# Side chains of a minibinder against a Chlamydomonas FCP1 homology domain

Our target is an FCP1 homology domain-containing protein from Chlamydomonas: MSRPILFLDVDGVLHPLQLEFKDGKLSDEHCFRSSCMLQLARIVKETNAEIVLSSSWRQFDGPKEKLVNALALYDLKYMRWTTLEDVDGSRASQILAFLDVHARQCKSWVILDDEDVTMGRDSLMMLVARQNFVHVDGEKALTEEDANRAIQILKQEEDC

Our starting binder has 80 residues: HLIGGLTEAELRRDFRVMAYYLLHPDKTDDEIREQIREAIREHAARVGDSPEEAERFFREMMAIARPVIRETLEEWEREQ

A model of the two together, with the target as the first chain:
Amino acid sequence: MSRPILFLDVDGVLHPLQLEFKDGKLSDEHCFRSSCMLQLARIVKETNAEIVLSSSWRQFDGPKEKLVNALALYDLKYMRWTTLEDVDGSRASQILAFLDVHARQCKSWVILDDEDVTMGRDSLMMLVARQNFVHVDGEKALTEEDANRAIQILKQEEDC
Amino acid sequence: HLIGGLTEAELRRDFRVMAYYLLHPDKTDDEIREQIREAIREHAARVGDSPEEAERFFREMMAIARPVIRETLEEWEREQ
Repeated sequence: MSRPILFLDVDGVLHPLQLEFKDGKLSDEHCFRSSCMLQLARIVKETNAEIVLSSSWRQFDGPKEKLVNALALYDLKYMRWTTLEDVDGSRASQILAFLDVHARQCKSWVILDDEDVTMGRDSLMMLVARQNFVHVDGEKALTEEDANRAIQILKQEEDC
Repeated sequence: HLIGGLTEAELRRDFRVMAYYLLHPDKTDDEIREQIREAIREHAARVGDSPEEAERFFREMMAIARPVIRETLEEWEREQ
């Protein structure tokens, strides 16, 4: 069995949607809130999940480099991302396309996103796996409660 | 050509992913089919503007789902 998968969004998850600006500029020091990064690190440590990037940050080299560096400070990395060939597709569609290639090898995944990926017209699959979605409050970003839920999902508790 | 908000290609992809997700040594093929059937029913009711339209979406999605689920389960068995 391959590692569990954590589909990671960035905006609204690793920092609140209302970012802190100093002198009209976003500080690099605030692009990735330490409390959120520590919770992401806790999820990965406790579950051995592989991070798969599902964020718009996967599209451009500058944001990707900043994300890679931020993750590395917490001993985290990603090696894979959802497709770049359908940039106009919904987040759910891009995640489903990834799972279509890899689902028989992976039975455990979680989605961390501040947008509700289960409410769109193309979210039929999410109705079956609704419990795999941790809907992060984008004003708070990733919390300890969210991380606890993600860990529970990825461990597939045995007391069904 | 949308059926309940999805193209046929999207539906085939989604049903294949659902079938793989539900594969488990302790689940029968019938249990997998029933779970997907209930998901289709819920979605059709959600996107249909009337009971009549919801039933039409349900029938159309089931017609696509049945062969996809069968093919997915058969492929999985051959690879075991």

The site combines a hydrophobic patch on the target, including L96, L124, M125 and V128, with charged neighbours such as D100, R104 and R130. The binder lays its first helix across the patch, with its second helix and N-terminal loop alongside. Residues numbered up to 80 here are the binder's, and higher numbers are the target's.

Every structure and binding outcome here is a computational prediction, with no experimental measurement behind it. Each round makes a substitution in the current lead, the best design so far.

## The first helix and its neighbours

We begin with L22E, which is predicted to bind far less tightly than the starting design. L22 rests against target V128, whereas the glutamate variant has no reliable modelled pose. A charge is presumably costly beside that nonpolar surface, and we keep leucine.

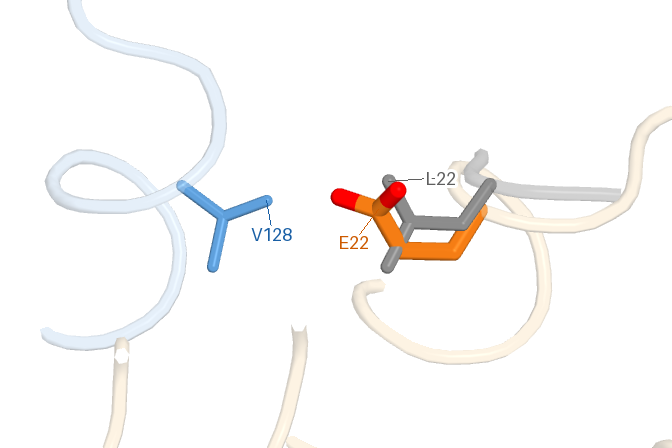
L22E near target V128, with the old side chain in gray, the new one in orange and the target in blue. Throughout, dashed lines are the polar contacts of just the one model drawn; only those that persist from model to model count as bonds in the text.

Following P25R, the complex is predicted to be more stable. Proline makes no lasting target contact, and arginine only grazes N132. Next door, however, binder H24 gains a hydrogen bond to the R104 backbone and packs against C106 and K107. Arginine may help this end of the helix settle, and the variant becomes the current lead.

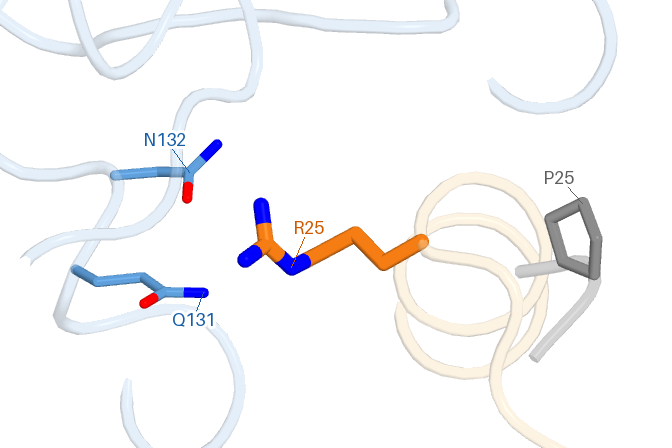
P25R with target Q131 and N132.

Relative to that lead, H43V is predicted to bind worse. On the second helix, H43 packs against target R121 and L124 and hydrogen-bonds to the R121 backbone. Valine, short and nonpolar, retains only the L124 contact, so histidine stays.

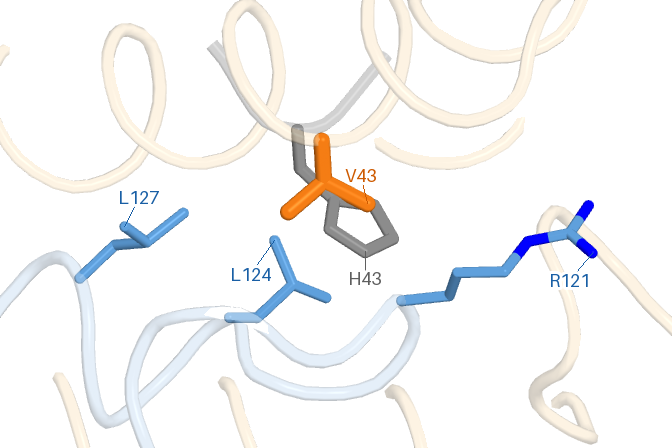
H43V with target R121, L124 and L127.

For Y20R, the prediction is that binding goes up. Tyrosine lies against target A103 and R104, while arginine touches only R104. Those contacts don't explain the gain, but we carry R20 forward alongside R25.

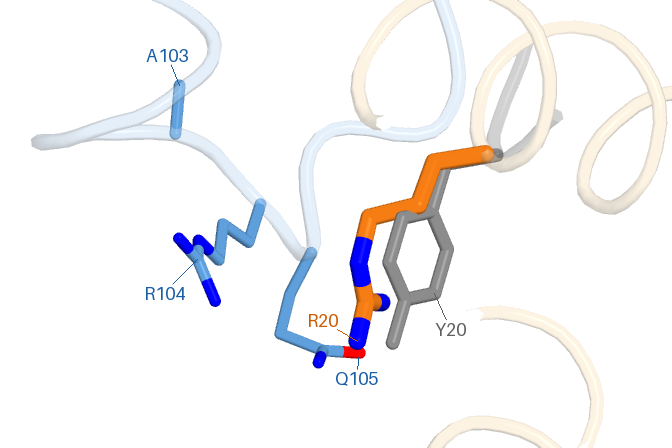
Y20R with target A103, R104 and Q105.

Given R16Y, the variant is expected to fall far short of the current lead. R16 forms a salt bridge with target D100, despite sitting near the like-charged R104. Tyrosine finds no stable contact, the binder shifts, and its R13 leaves L96, A97 and D100. The bridge seems to hold the helix in register, and we retain it.

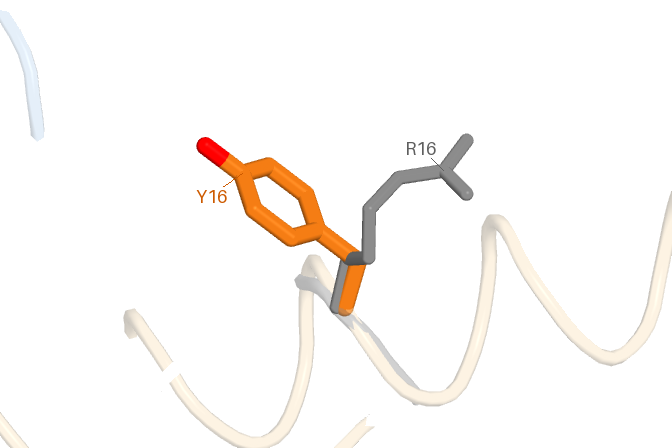
R16Y, with the old binder overlaid on the new pose.

The M18D change is predicted to hurt binding badly. Methionine nestles among target L124, M125 and V128; with aspartate, no dependable pose emerges. A short, charged side chain probably can neither fill that space nor tolerate losing its water, so M18 remains.

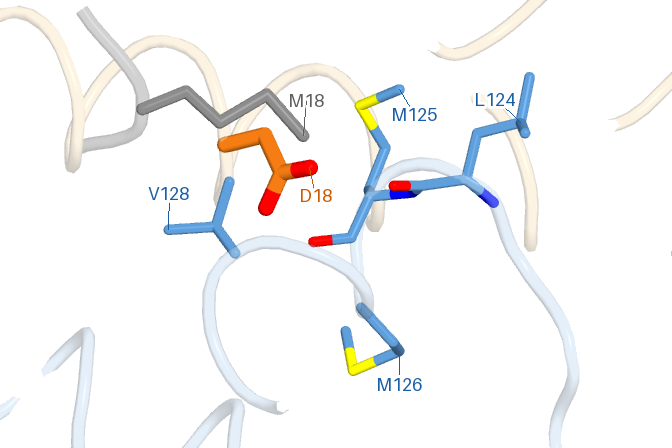
M18D with target L124, M125 and V128.

## The rim of the patch

Taken alone, E79F is expected to bind about as tightly as the current lead. On the third helix, glutamate hydrogen-bonds to target Q105, while phenylalanine makes no persistent contact. Binder R20 picks up a salt bridge to D100, so the lost bond may be either dispensable or compensated. The lead is unchanged.

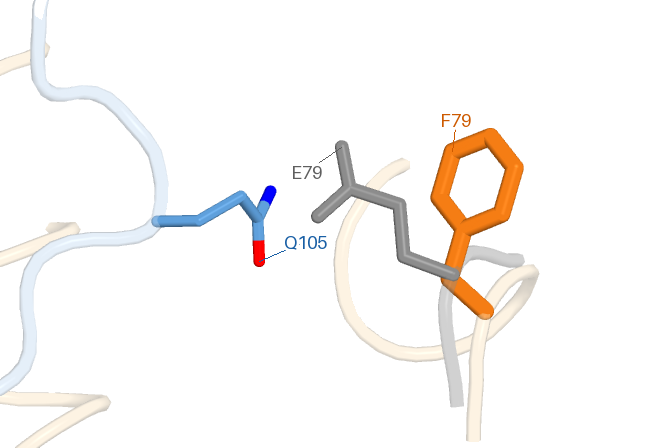
E79F with target Q105.

With R25K, the modelled complex is less stable. Arginine brushes target K107, N132 and Q156. Lysine forms a salt bridge with E157, but the pose moves, and binder L6 and R13 lose their packing on L124 and L96. Positive charge alone apparently doesn't reproduce what arginine does, and we keep R25.

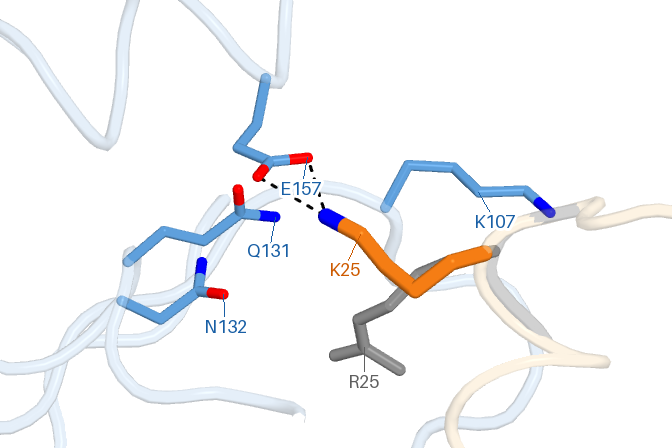
R25K with target K107, Q131, N132 and E157.

Compared with the current lead, H43F has weaker predicted binding. Histidine now packs on target L124, and phenylalanine extends that to R121 and L127, while binder R13 loses touch with L96. Since both smaller and larger nonpolar replacements fare worse, histidine's shape or polarity may matter, and it stays.

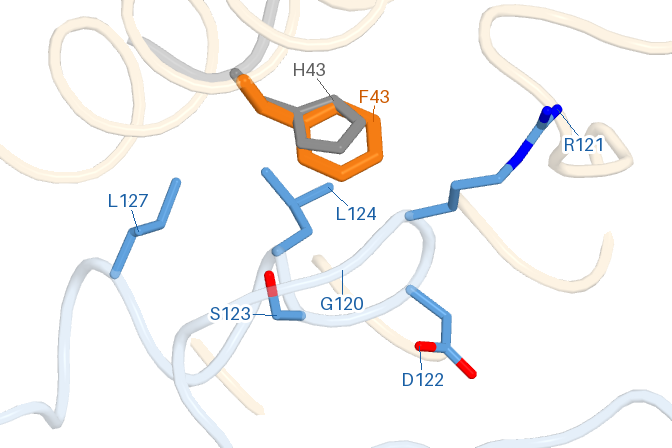
H43F with target R121, L124 and L127.

Here is the computed call for E42I: binding is sharply down. On the second helix, E42 leans on target L127 and pairs with R130. Isoleucine preserves the packing but cannot make the salt bridge. The binder shifts, drawing R13 away from S93, L96 and A97, which suggests the charge pair helps orient it. We keep glutamate.

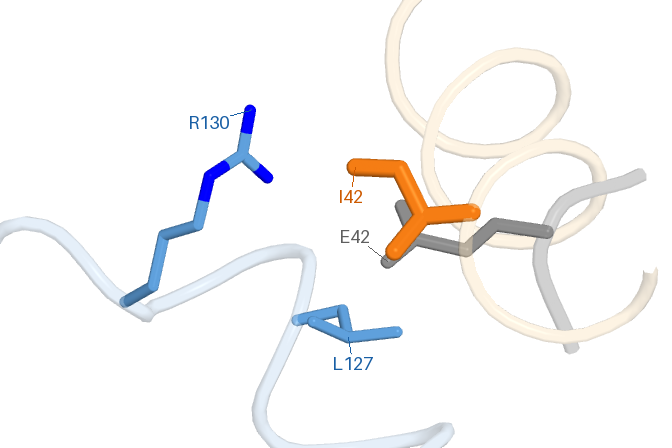
E42I with target L127 and R130.

R46N is expected to leave the variant well behind the current lead. One turn further along, R46 hydrogen-bonds to the backbone of target T118. Asparagine, probably too short to reach, holds no steady contact. The pose moves much as it does with E42I, and arginine stays.

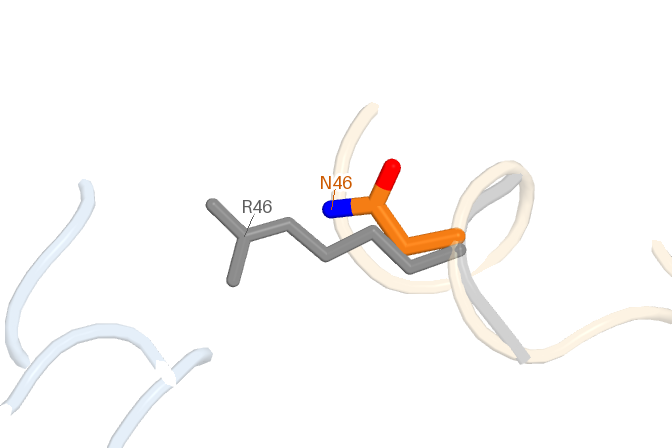
R46N, with the old binder overlaid on the new pose.

The H24V change does substantial harm to predicted binding. H24 hydrogen-bonds to the backbone of target R104 and C106 and packs along Q105 through K107. Valine still touches Q105 and K107, but its side chain cannot hydrogen-bond, and binder R13 loses its packing too. Histidine looks like a fastener for this end of the helix, so we retain it.

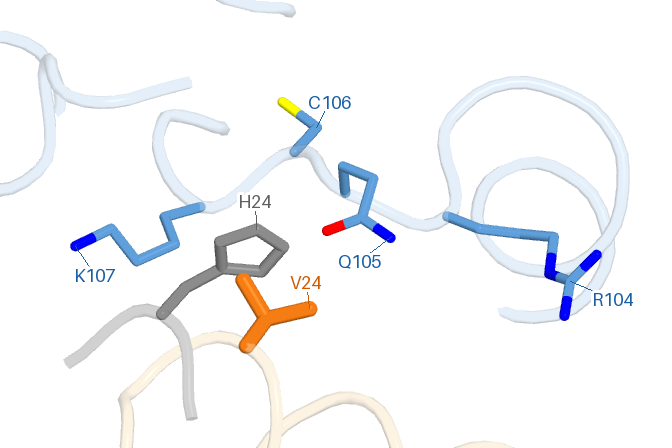
H24V with target R104, Q105, C106 and K107.

## Around the target's D122 loop

On its own, D14H is predicted to bind more tightly than the current lead. Aspartate, on the first helix, touches only target M125. Histidine packs against L96, D122, L124 and M125 and hydrogen-bonds to the M125 backbone, while binder R13 gains a salt bridge to D100. A mostly neutral ring plausibly fills this spot better and removes a negative charge near D122. H14 joins R20 and R25 in the lead.

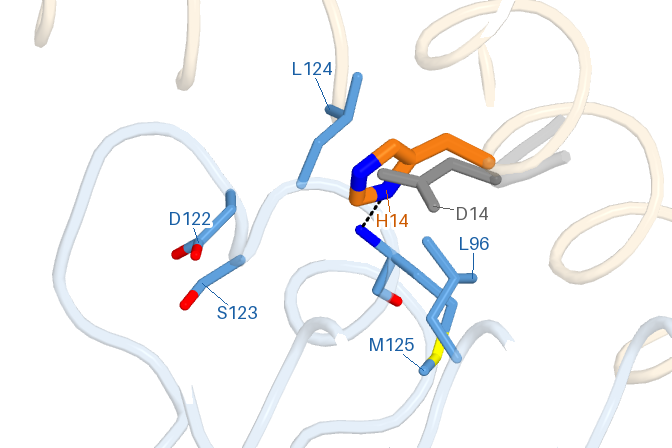
D14H with target L96, D122, L124 and M125.

Following R25Q, the complex is predicted to be much less stable. Arginine skims target Q131, N132 and Q156, while glutamine skims K107 and W109. Farther off, binder L6 loses R121 and D122, and R13 loses L96. Such light contacts at position 25 don't explain why arginine outperforms proline, lysine and glutamine, but we keep it.

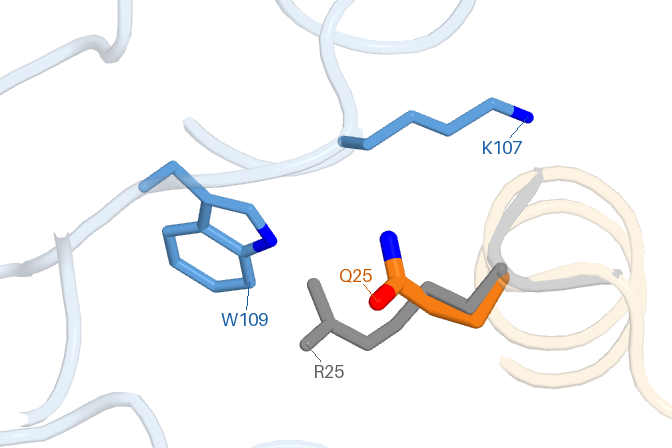
R25Q with target K107 and W109.

Relative to the current lead, L6D is expected to bind far worse. In the binder's N-terminal loop, L6 packs against target R121 and D122. Aspartate instead puts a like charge beside D122, and binder V17 and M18 lose contacts with M125 and L124. Lost packing and repulsion may both contribute, and leucine stays.

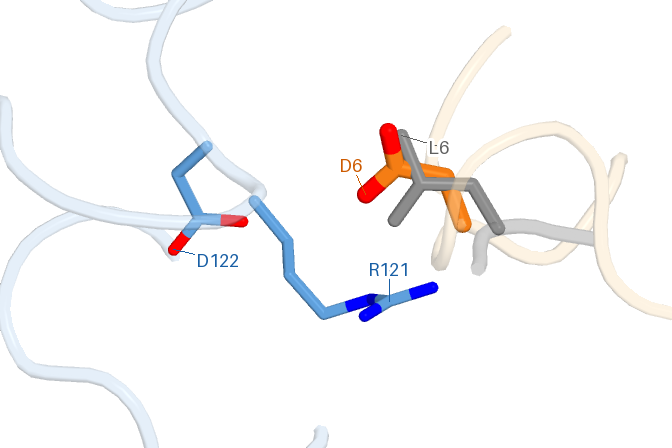
L6D with target R121 and D122.

For F15E, computed binding is steeply down. F15, on the first helix, lies against target L124, and glutamate leaves no trustworthy pose. As at positions 18 and 22, a charge seems a poor partner for the hydrophobic patch, so we keep F15.

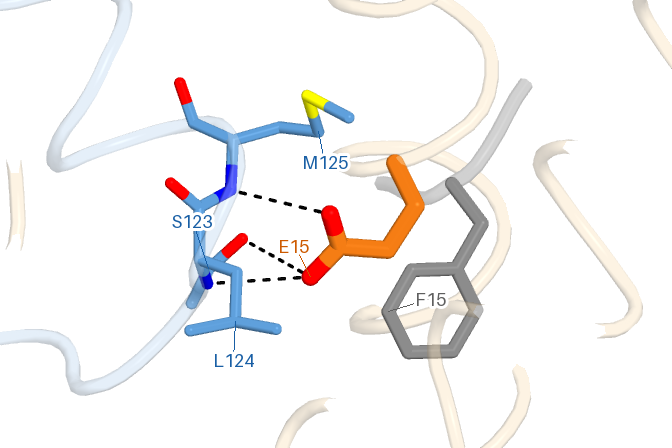
F15E with target S123, L124 and M125.

Given L6E, the variant is expected to trail the current lead by a wide margin. Where leucine packs against target R121 and D122, glutamate only grazes them and L124, and binder M18 again loses L124. Neither acid appears able to replace leucine's nonpolar packing, and L6 remains.

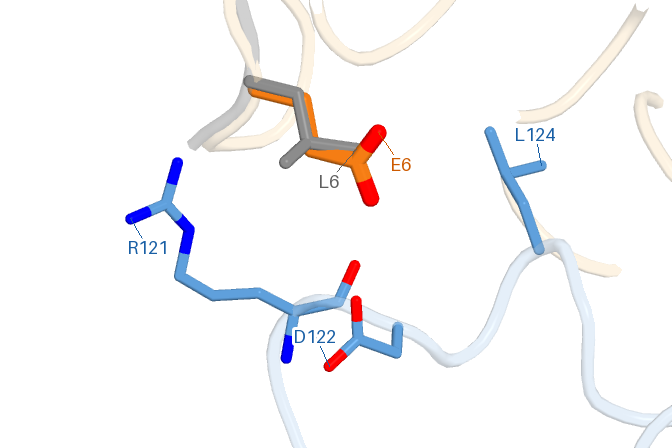
L6E with target R121, D122 and L124.

## The interface as a whole

The best design carries D14H/Y20R/P25R, and is predicted to bind far better than the start, with a confidently modelled interface: HLIGGLTEAELRRHFRVMARYLLHRDKTDDEIREQIREAIREHAARVGDSPEEAERFFREMMAIARPVIRETLEEWEREQ

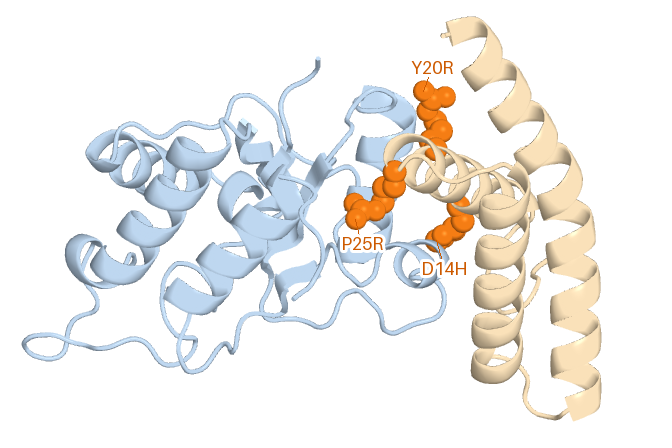
The final complex, with the target pale blue, the binder pale orange and the changed side chains as orange spheres.

So what does this target want? The predictions favor hydrophobic side chains at binder positions 15, 18 and 22, facing target L124, M125 and V128, and leucine at 6, against R121 and D122. V17 and Y21 also pack into the modelled interface, though neither is varied here.

Around that core, they favor polar side chains with the right reach: R16 for target D100, E42 for R130, and R46 and H24 for the target's backbone. Histidine is preferred at 14 and 43, and arginine at 20 and 25, although the contacts leave those arginine preferences largely unexplained. Position 79 appears more tolerant.

They argue against acids at the hydrophobic positions or beside target D122, and against trading the polar anchors for side chains that cannot make the same bonds. An added contact, as with R25K or H43F, can still lower predicted binding when packing is lost elsewhere.